Side-chain swaps in a nanobody against a molybdopterin synthase sulfur carrier subunit

The target was the molybdopterin synthase sulfur carrier subunit from Bacteroidota.

Target sequence: MPTLIIPTPLRKFTDSQGTFSAPADTVKSLLASLAEAHPGLKPHLFEDSGALRSFIRVYVGDEDIHALQGEDTPLDGRDDVSIIPAIAGGVGRSIL

Starting nanobody, numbered sequentially: QVQLQESGGGLVQAGGSLRLSCAASGRTFSDYAMGWFRQAPGKEREFVTAISDSGDSTNYADSVKGRFTISRDNAKNTAYLQMNSLKPEDTAVYYCAGEVWGYTPDPKYWDYWGQGTQVTVSS

Computed backbone of the complex, before any changes:
């Protein structure tokens, strides 16, 4: 099963779990499984339309899925998927 | 899931003070960083201040530093904005907001928003 690495700020919504694994063929299906298992994540990851929020970056290994097939990017059981917020201002850092 | 309601806005003379409150309903207020934004007529919504979920860390826009103070009371599910030495330029609708990501000044990173409260500073 592919493994999703949960960003530290969101772990309060996943029972303090740092990772999530589920059967998934694509990035889209893995993200859907995560949101189903942990519904409290939905408003922090997704727009009301169901699309990822515009500042959310998703990586398979070290590759941004924008450079791959987006949410249709295929996954296998060895893949690590990361969710990383891209911060405005070009430095990618929190102001707190 | 979380609803925010501002109160305490109104009309005040330049040099005066107001205290805004933001009451949260729903669960887990202590999970969220809280902040205040404002929007004057014909202008974009701008960042005013934010406070971390624990209250240990704060940030202020340069235009309000030394005059405004953010605070929170997690037992009462309420955030506060103390506004001192008010200027006509502070006239705006003030919005309370909440987020989880370690906050930025950009409004698009903020997950929950109140309806706004009008602050009018007369000269």
């Amino acid at each position: 099963m592919p493994t999703l690495i949960i960003p530290t700020p969101l772990r309060k919504f996943t029972d303090s779990q740092g990772t999530f694994s589920a059967p998934a063929d694509t990035v889209k299906s893995l993200l859907a499984s995560l949101a189903e298992a942990h519904p409290g994540l939905k408003p922090h990851l997704f727009e009301d339309s169901g699309a990822l929020r515009s500042f959310i970056r998703v990586y398979v290994g070290d590759e941004d899925i924008h450079a791959l097939q987006g949410e249709d990017t295929p996954l296998d059981g060895r893949d690590d998927v990361s969710i990383i917020p891209a911060i405005a201002g070009g430095v990618g850092r929190s102001i707190l | 899931q979380v609803q925010l309601q501002e109160s305490g806005g109104g009309l005040v003379q330049a040099g005066g003070s107001l205290r805004l409150s933001c009451a949260a309903s729903g669960r887990t207020f202590s999970d969220y960083a809280m902040g205040w934004f404002r929007q004057a007529p014909g202008k974009e919504r701008e960042f005013v201040t934010a406070i971390s979920d624990s209250g240990d860390s704060t940030n202020y826009a340069d235009s309000v530093k030394g005059r405004f103070t953010i605070s929170r009371d997690n037992a009462k599910n309420t955030a506060y904005l103390q506004m001192n030495s008010l200027k006509p330029e502070d006239t705006a609708v003030y919005y309370c907001a909440g987020e989880v990501w370690g906050y930025t000044p950009d409004p698009k990173y903020w997950d929950y928003w109140g309806q706004g409260t009008q602050v009018t500073v007369s000269s």

All structures and binding effects here came from computation rather than experiment.

The first step put leucine in place of the nanobody's Ser52, methionine in place of Trp101 and glutamate in place of Tyr103. Ser52 had grazed the target's Leu96, and Tyr103 had rested on its Ile95 and Leu96. Trp101, in CDR3, had lain against target residues Pro7, Leu10, His44, Leu45, Phe55, Ile56 and Pro85 and hydrogen-bonded to the His44 backbone. Predicted affinity fell, and no reliable pose emerged. Methionine probably could not fill that hydrophobic site as an indole did, though the other swaps may have contributed.

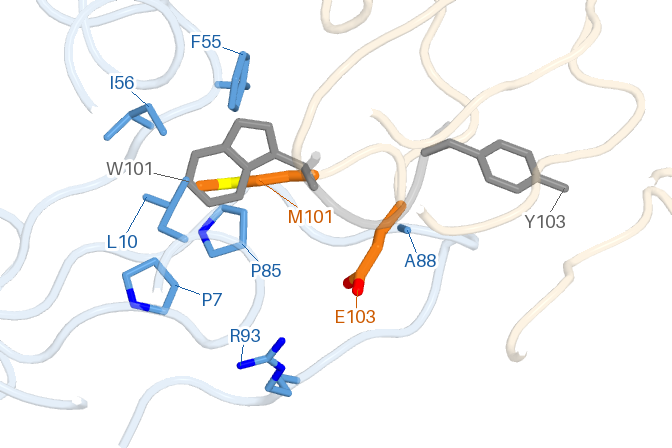
Methionine at 101 and glutamate at 103 near target Leu10, Phe55 and Pro85, with old side chains gray, new ones orange and target residues blue. The close-ups each come from a single predicted structure, whose polar contacts are dashed; the text follows the consensus of the predictions, so the two can differ.

Next came serine in place of Pro105, which had leaned on the target's Ile95. This was predicted to be beneficial and became the running best. Serine only brushed Ile95, but the nanobody's Tyr103 reached target Phe55 and Pro85, and its Ala50 reached Leu96, while some other CDR3 contacts lapsed. Removing proline's rigid ring may have let the loop settle differently.

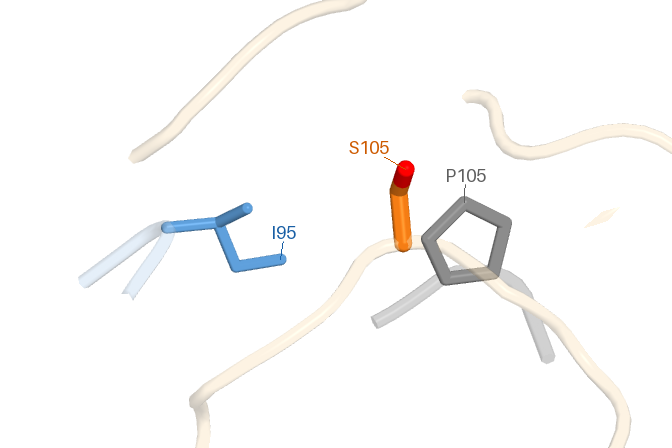
Serine at 105 with target Ile95.

The third step tried glutamine in place of Glu99, which had no lasting contact, and tyrosine in place of Asp111, which had formed a salt bridge with the target's Arg53. Predicted affinity rose sharply, and both swaps joined the running best. Gln99 stayed out of contact, whereas Tyr111 hydrogen-bonded to target His44 and packed against His44, Arg53 and Phe55. A ring able to both pack and hydrogen-bond plausibly outweighed an exposed charge pair, although neither swap was tested alone.

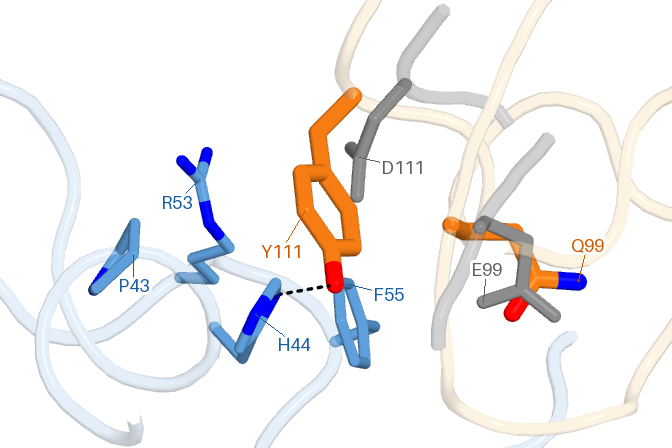
Tyrosine at 111 and glutamine at 99, with target His44, Arg53 and Phe55.

Tryptophan in place of Val100, valine in place of Tyr103 and isoleucine in place of Lys108 followed. On the target, Val100 had touched Phe13 and His44, Tyr103 had skimmed Arg93 through Ile95, and Lys108 had rested on Phe55. The set was predicted to be strongly deleterious and gave no dependable pose. Crowding by tryptophan at 100 was one possible cause.

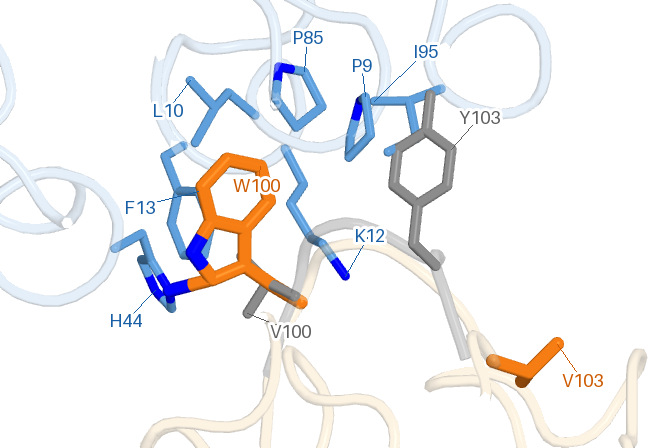
Tryptophan at 100 and valine at 103, with target Phe13, His44 and Ile95.

Step five used serine in place of Asp53, the CDR2 residue salt-bridged to target Lys12, and phenylalanine in place of the loosely engaged Tyr103. Predicted affinity went down. Ser53 made no stable contact, while Phe103 packed on target Ser94 and formed a backbone hydrogen bond with Ile95. These gains near the target's tail apparently did not repay the lost charge pair.

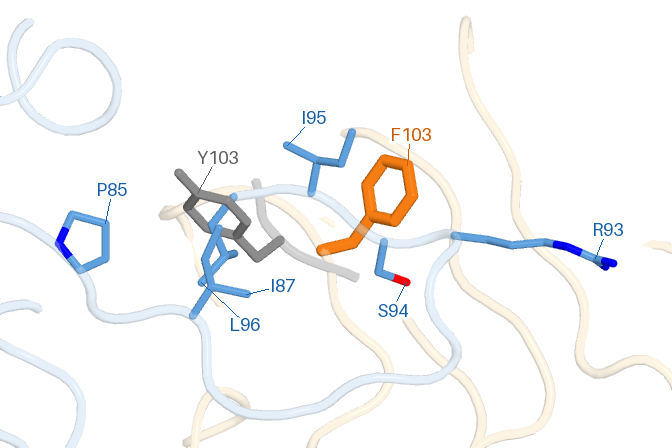
Phenylalanine at 103 with target Arg93, Ser94 and Ile95.

The sixth step was tryptophan in place of Tyr112, which had only just reached the target's Pro43. Predicted affinity dropped steeply. The new ring packed against Pro43 and His44, while the nanobody's Tyr109 lost target Pro85. The extra bulk may have disturbed the seating of CDR3, so more local contact did not mean a better design.

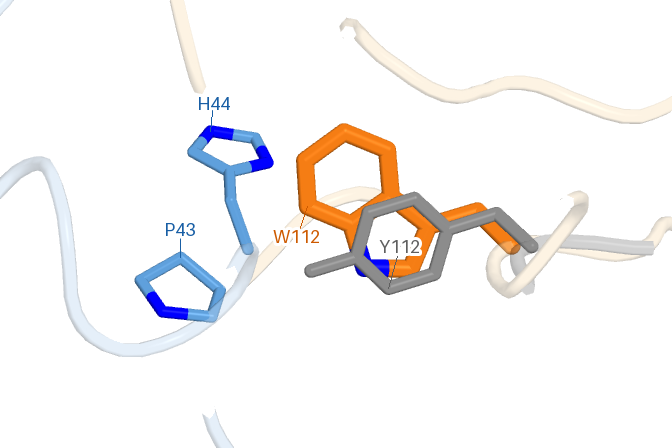
Tryptophan at 112 with target Pro43 and His44.

Then came phenylalanine in place of Ile51 and isoleucine in place of Thr58, two CDR2 positions without steady target contact. The pair was predicted to be highly deleterious. Neither newcomer engaged the target, and only scattered contacts changed elsewhere. The interface offered little explanation, and strain within the nanobody was only a guess.

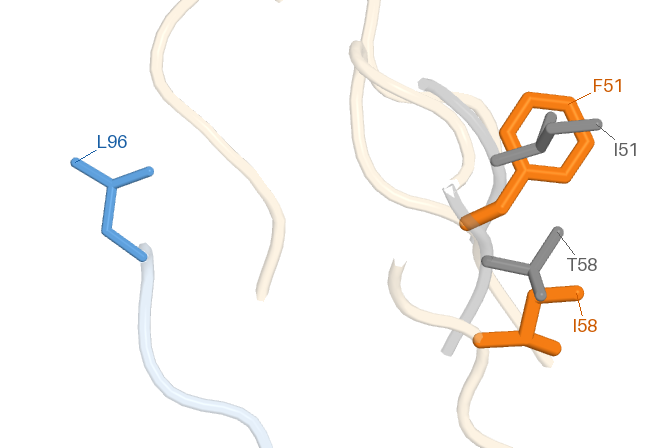
Phenylalanine at 51 and isoleucine at 58, with target Leu96.

Step eight combined leucine in place of Val100, glutamine in place of Thr104 and tryptophan in place of Tyr111. Val100 had met the target's Phe13 and His44, Thr104 its Leu96, and Tyr111 its His44, Arg53 and Phe55. Predicted affinity fell a long way, with no trustworthy pose. All three replacements were larger and one removed a hydrogen-bonding hydroxyl, so poor fit seemed likely but could not be localized.

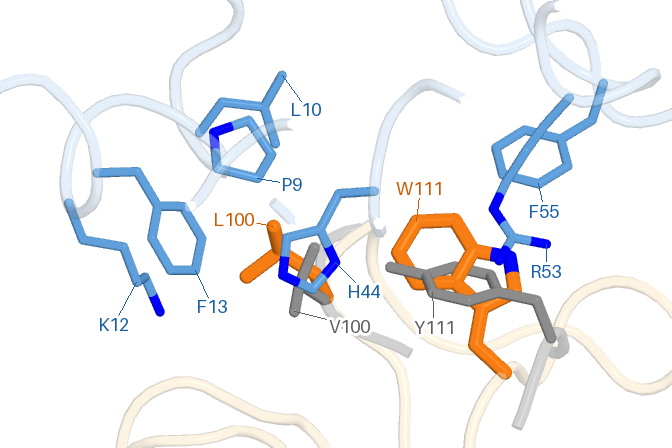
Leucine at 100 and tryptophan at 111, with target Phe13, His44, Arg53 and Phe55.

The ninth step placed phenylalanine in place of Tyr32, which had packed on target His44, and serine in place of Tyr103, still lightly touching Arg93 through Ile95. This was predicted to be severely deleterious, and the pose became uncertain. The earlier contacts did not explain so large an effect.

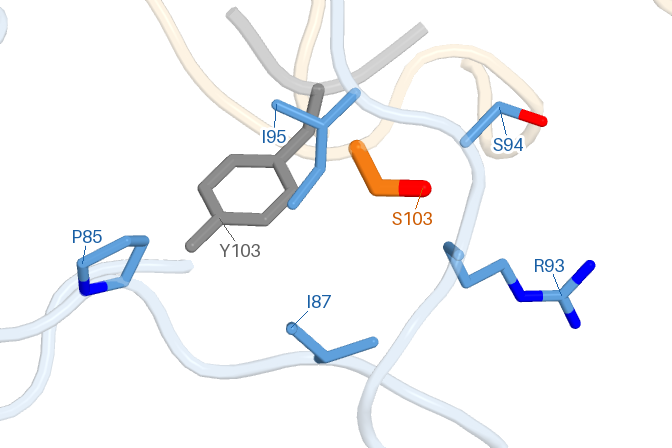
Serine at 103, overlaid on the earlier design's pose, with target Arg93, Ser94 and Ile95.

Glycine in place of Asp31 and glycine in place of Ala50 came next. Asp31 had packed on the target's Phe13 and bonded to Lys12 through its own backbone, while Ala50 had no persistent contact. A large fall in predicted affinity resulted. Gly31 kept the hydrogen bond but lost Phe13, and Gly50 made no contact. Lost packing and a floppier backbone could both have mattered.

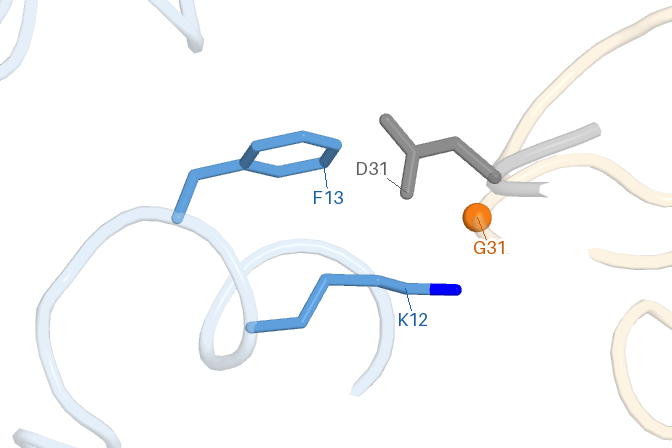
Glycine at 31 with target Lys12 and Phe13.

Step eleven brought tyrosine in place of Ala50, alanine in place of Ser105 and glutamate in place of Tyr109. Ala50 had stood clear of the target and Ser105 had grazed its Ser94. Tyr109 had covered its Phe55, Pro85 and Ile87 and hydrogen-bonded to the backbone of Ala86 and Ile87. The combination was predicted to be very deleterious and yielded no convincing pose. A carboxylate would probably suit that nonpolar patch badly, though bulk at 50 was another suspect.

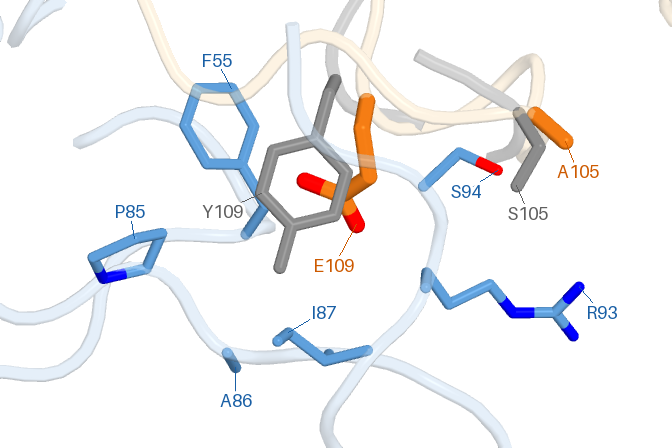
Glutamate at 109 and alanine at 105, overlaid on the earlier design's pose, with target Phe55, Pro85 and Ile87.

The twelfth step tried valine in place of Tyr103, with its faint tail contacts, and valine in place of Tyr109, with the same packing and hydrogen bonds just described. Predicted affinity rose, making this the running best. The pose shifted: Val109 retained target Phe55, Val103 brushed Gly90 through Arg93, and the nanobody's Thr104 gained Ile87. Smaller nonpolar side chains may have allowed better seating. Tyrosine at 109 was evidently dispensable, and valine at 103 now looked a less likely culprit in step four.

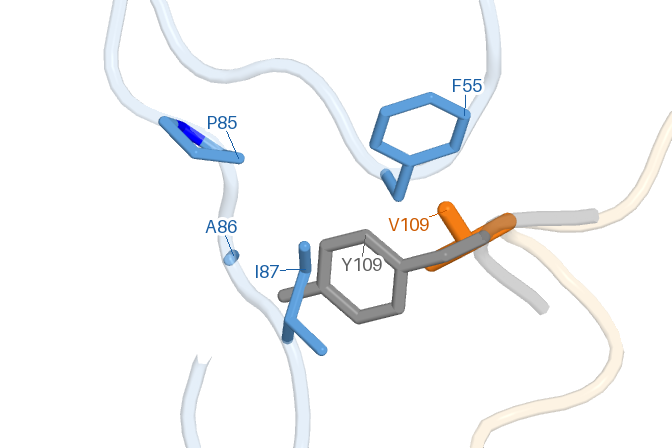
Valine at 109 with target Phe55, Pro85, Ala86 and Ile87.

Asparagine in place of Val100, which still touched target Phe13 and His44, was then tested alone. Predicted affinity declined sharply. Asn100 kept His44 but lost Phe13, suggesting that a polar amide was a poor match for this largely nonpolar spot.

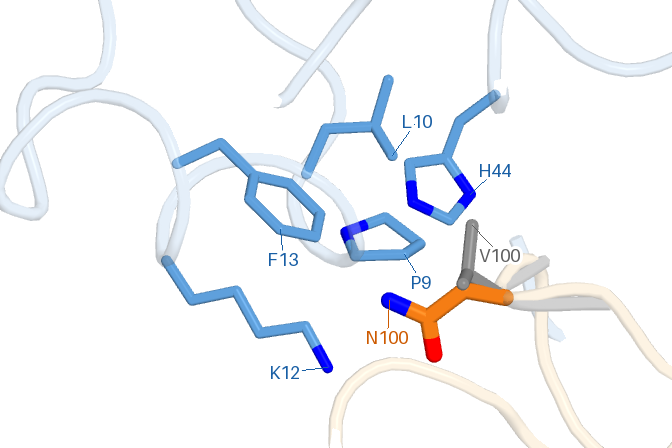
Asparagine at 100 with target Phe13 and His44.

Step fourteen put glycine in place of Val100, again starting from its contacts with target Phe13 and His44. The swap was predicted to be strongly deleterious. Gly100 made backbone hydrogen bonds to target Lys12 and His44, and the nanobody's Tyr111 traded Phe55 for Pro43. Those bonds apparently could not substitute for a hydrophobic side chain.

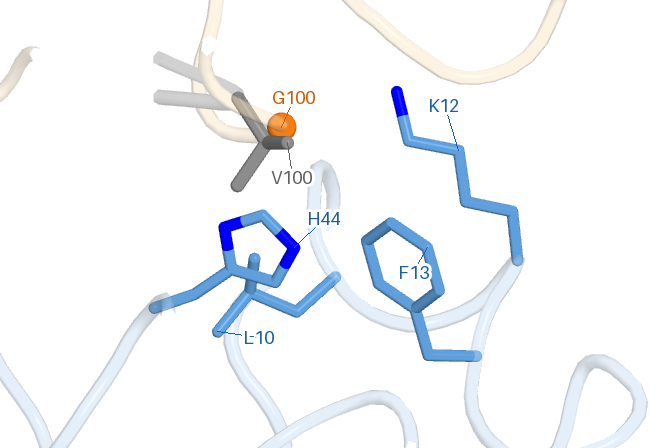
Glycine at 100 with target Lys12, Phe13 and His44.

The next step combined tyrosine in place of Asp31, isoleucine in place of Val100 and asparagine in place of Asp106. Asp31 had engaged the target's Lys12 and Phe13, Val100 its Phe13 and His44, and Asp106 had hydrogen-bonded to its Ala88 backbone. The trio was predicted to be beneficial and became the running best. In a shifted pose, Tyr31 packed on Lys12 and Phe13 without the former backbone bond, Ile100 met Pro9 and His44, and Asn106 skimmed Ala86 through Gly89. The nanobody's Trp101 regained packing on His44, and its Thr104 bonded to the Ile87 backbone. Better coverage of the target's Pro9 to Phe13 helix may have helped, but no swap was isolated.

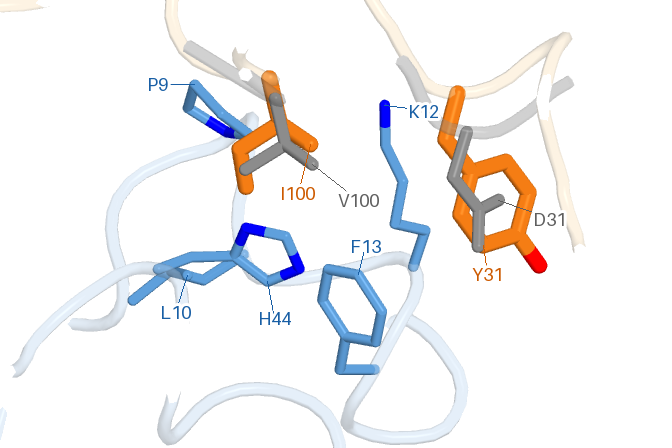
Isoleucine at 100 and tyrosine at 31, with target Pro9, Lys12, Phe13 and His44.

Step sixteen tried leucine in place of Ile100, isoleucine in place of Thr104 and lysine in place of Asn106. Ile100 had touched target Pro9 and His44, Thr104 had packed on and hydrogen-bonded to Ile87, and Asn106 had grazed the surrounding loop. Predicted affinity plunged, and no credible pose remained. Losing threonine's hydroxyl or the beta branch at 100 could have been responsible.

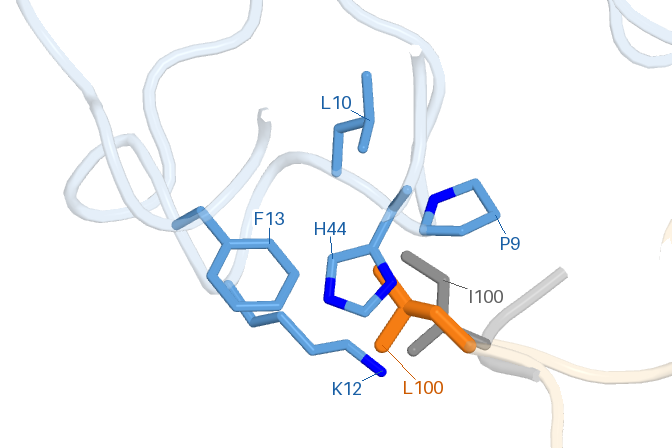
Leucine at 100, overlaid on the earlier design's pose, with target Pro9, Phe13 and His44.

The best design overall came from step fifteen and carried Tyr31, Gln99, Ile100, Val103, Ser105, Asn106, Val109 and Tyr111. Its predicted affinity was far above the starting nanobody's, and its interface was modelled with confidence.

Final sequence: QVQLQESGGGLVQAGGSLRLSCAASGRTFSYYAMGWFRQAPGKEREFVTAISDSGDSTNYADSVKGRFTISRDNAKNTAYLQMNSLKPEDTAVYYCAGQIWGVTSNPKVWYYWGQGTQVTVSS

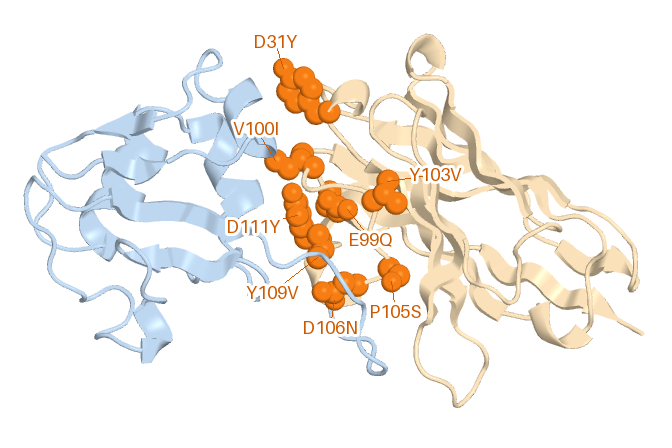
The final complex, with the target pale blue, the nanobody pale orange and side chains that differ from the start as orange spheres.

For this target, the predictions favored a CDR3 with Trp101 in the hydrophobic site around target Leu10, Leu45, Phe55 and Pro85, and Tyr111 across His44, Arg53 and Phe55. They favored a beta-branched hydrophobic residue at 100, a nonpolar one at 109 against Phe55 and Ile87, threonine at 104 for the Ile87 backbone, and serine over proline at 105. The target's Lys12 and Phe13 were well served by the nanobody's Asp53 and Tyr31, and its His44 by Tyr32 and Tyr112, while contacts with its C-terminal tail looked expendable.

The clearest things to avoid, by prediction, were asparagine or glycine at 100 and tryptophan at 112. Leucine or tryptophan at 100, glutamate at 109, bulkier residues at 51 and 58, and removal of Trp101 or Asp53 also fared poorly, but only ever in combination with other swaps.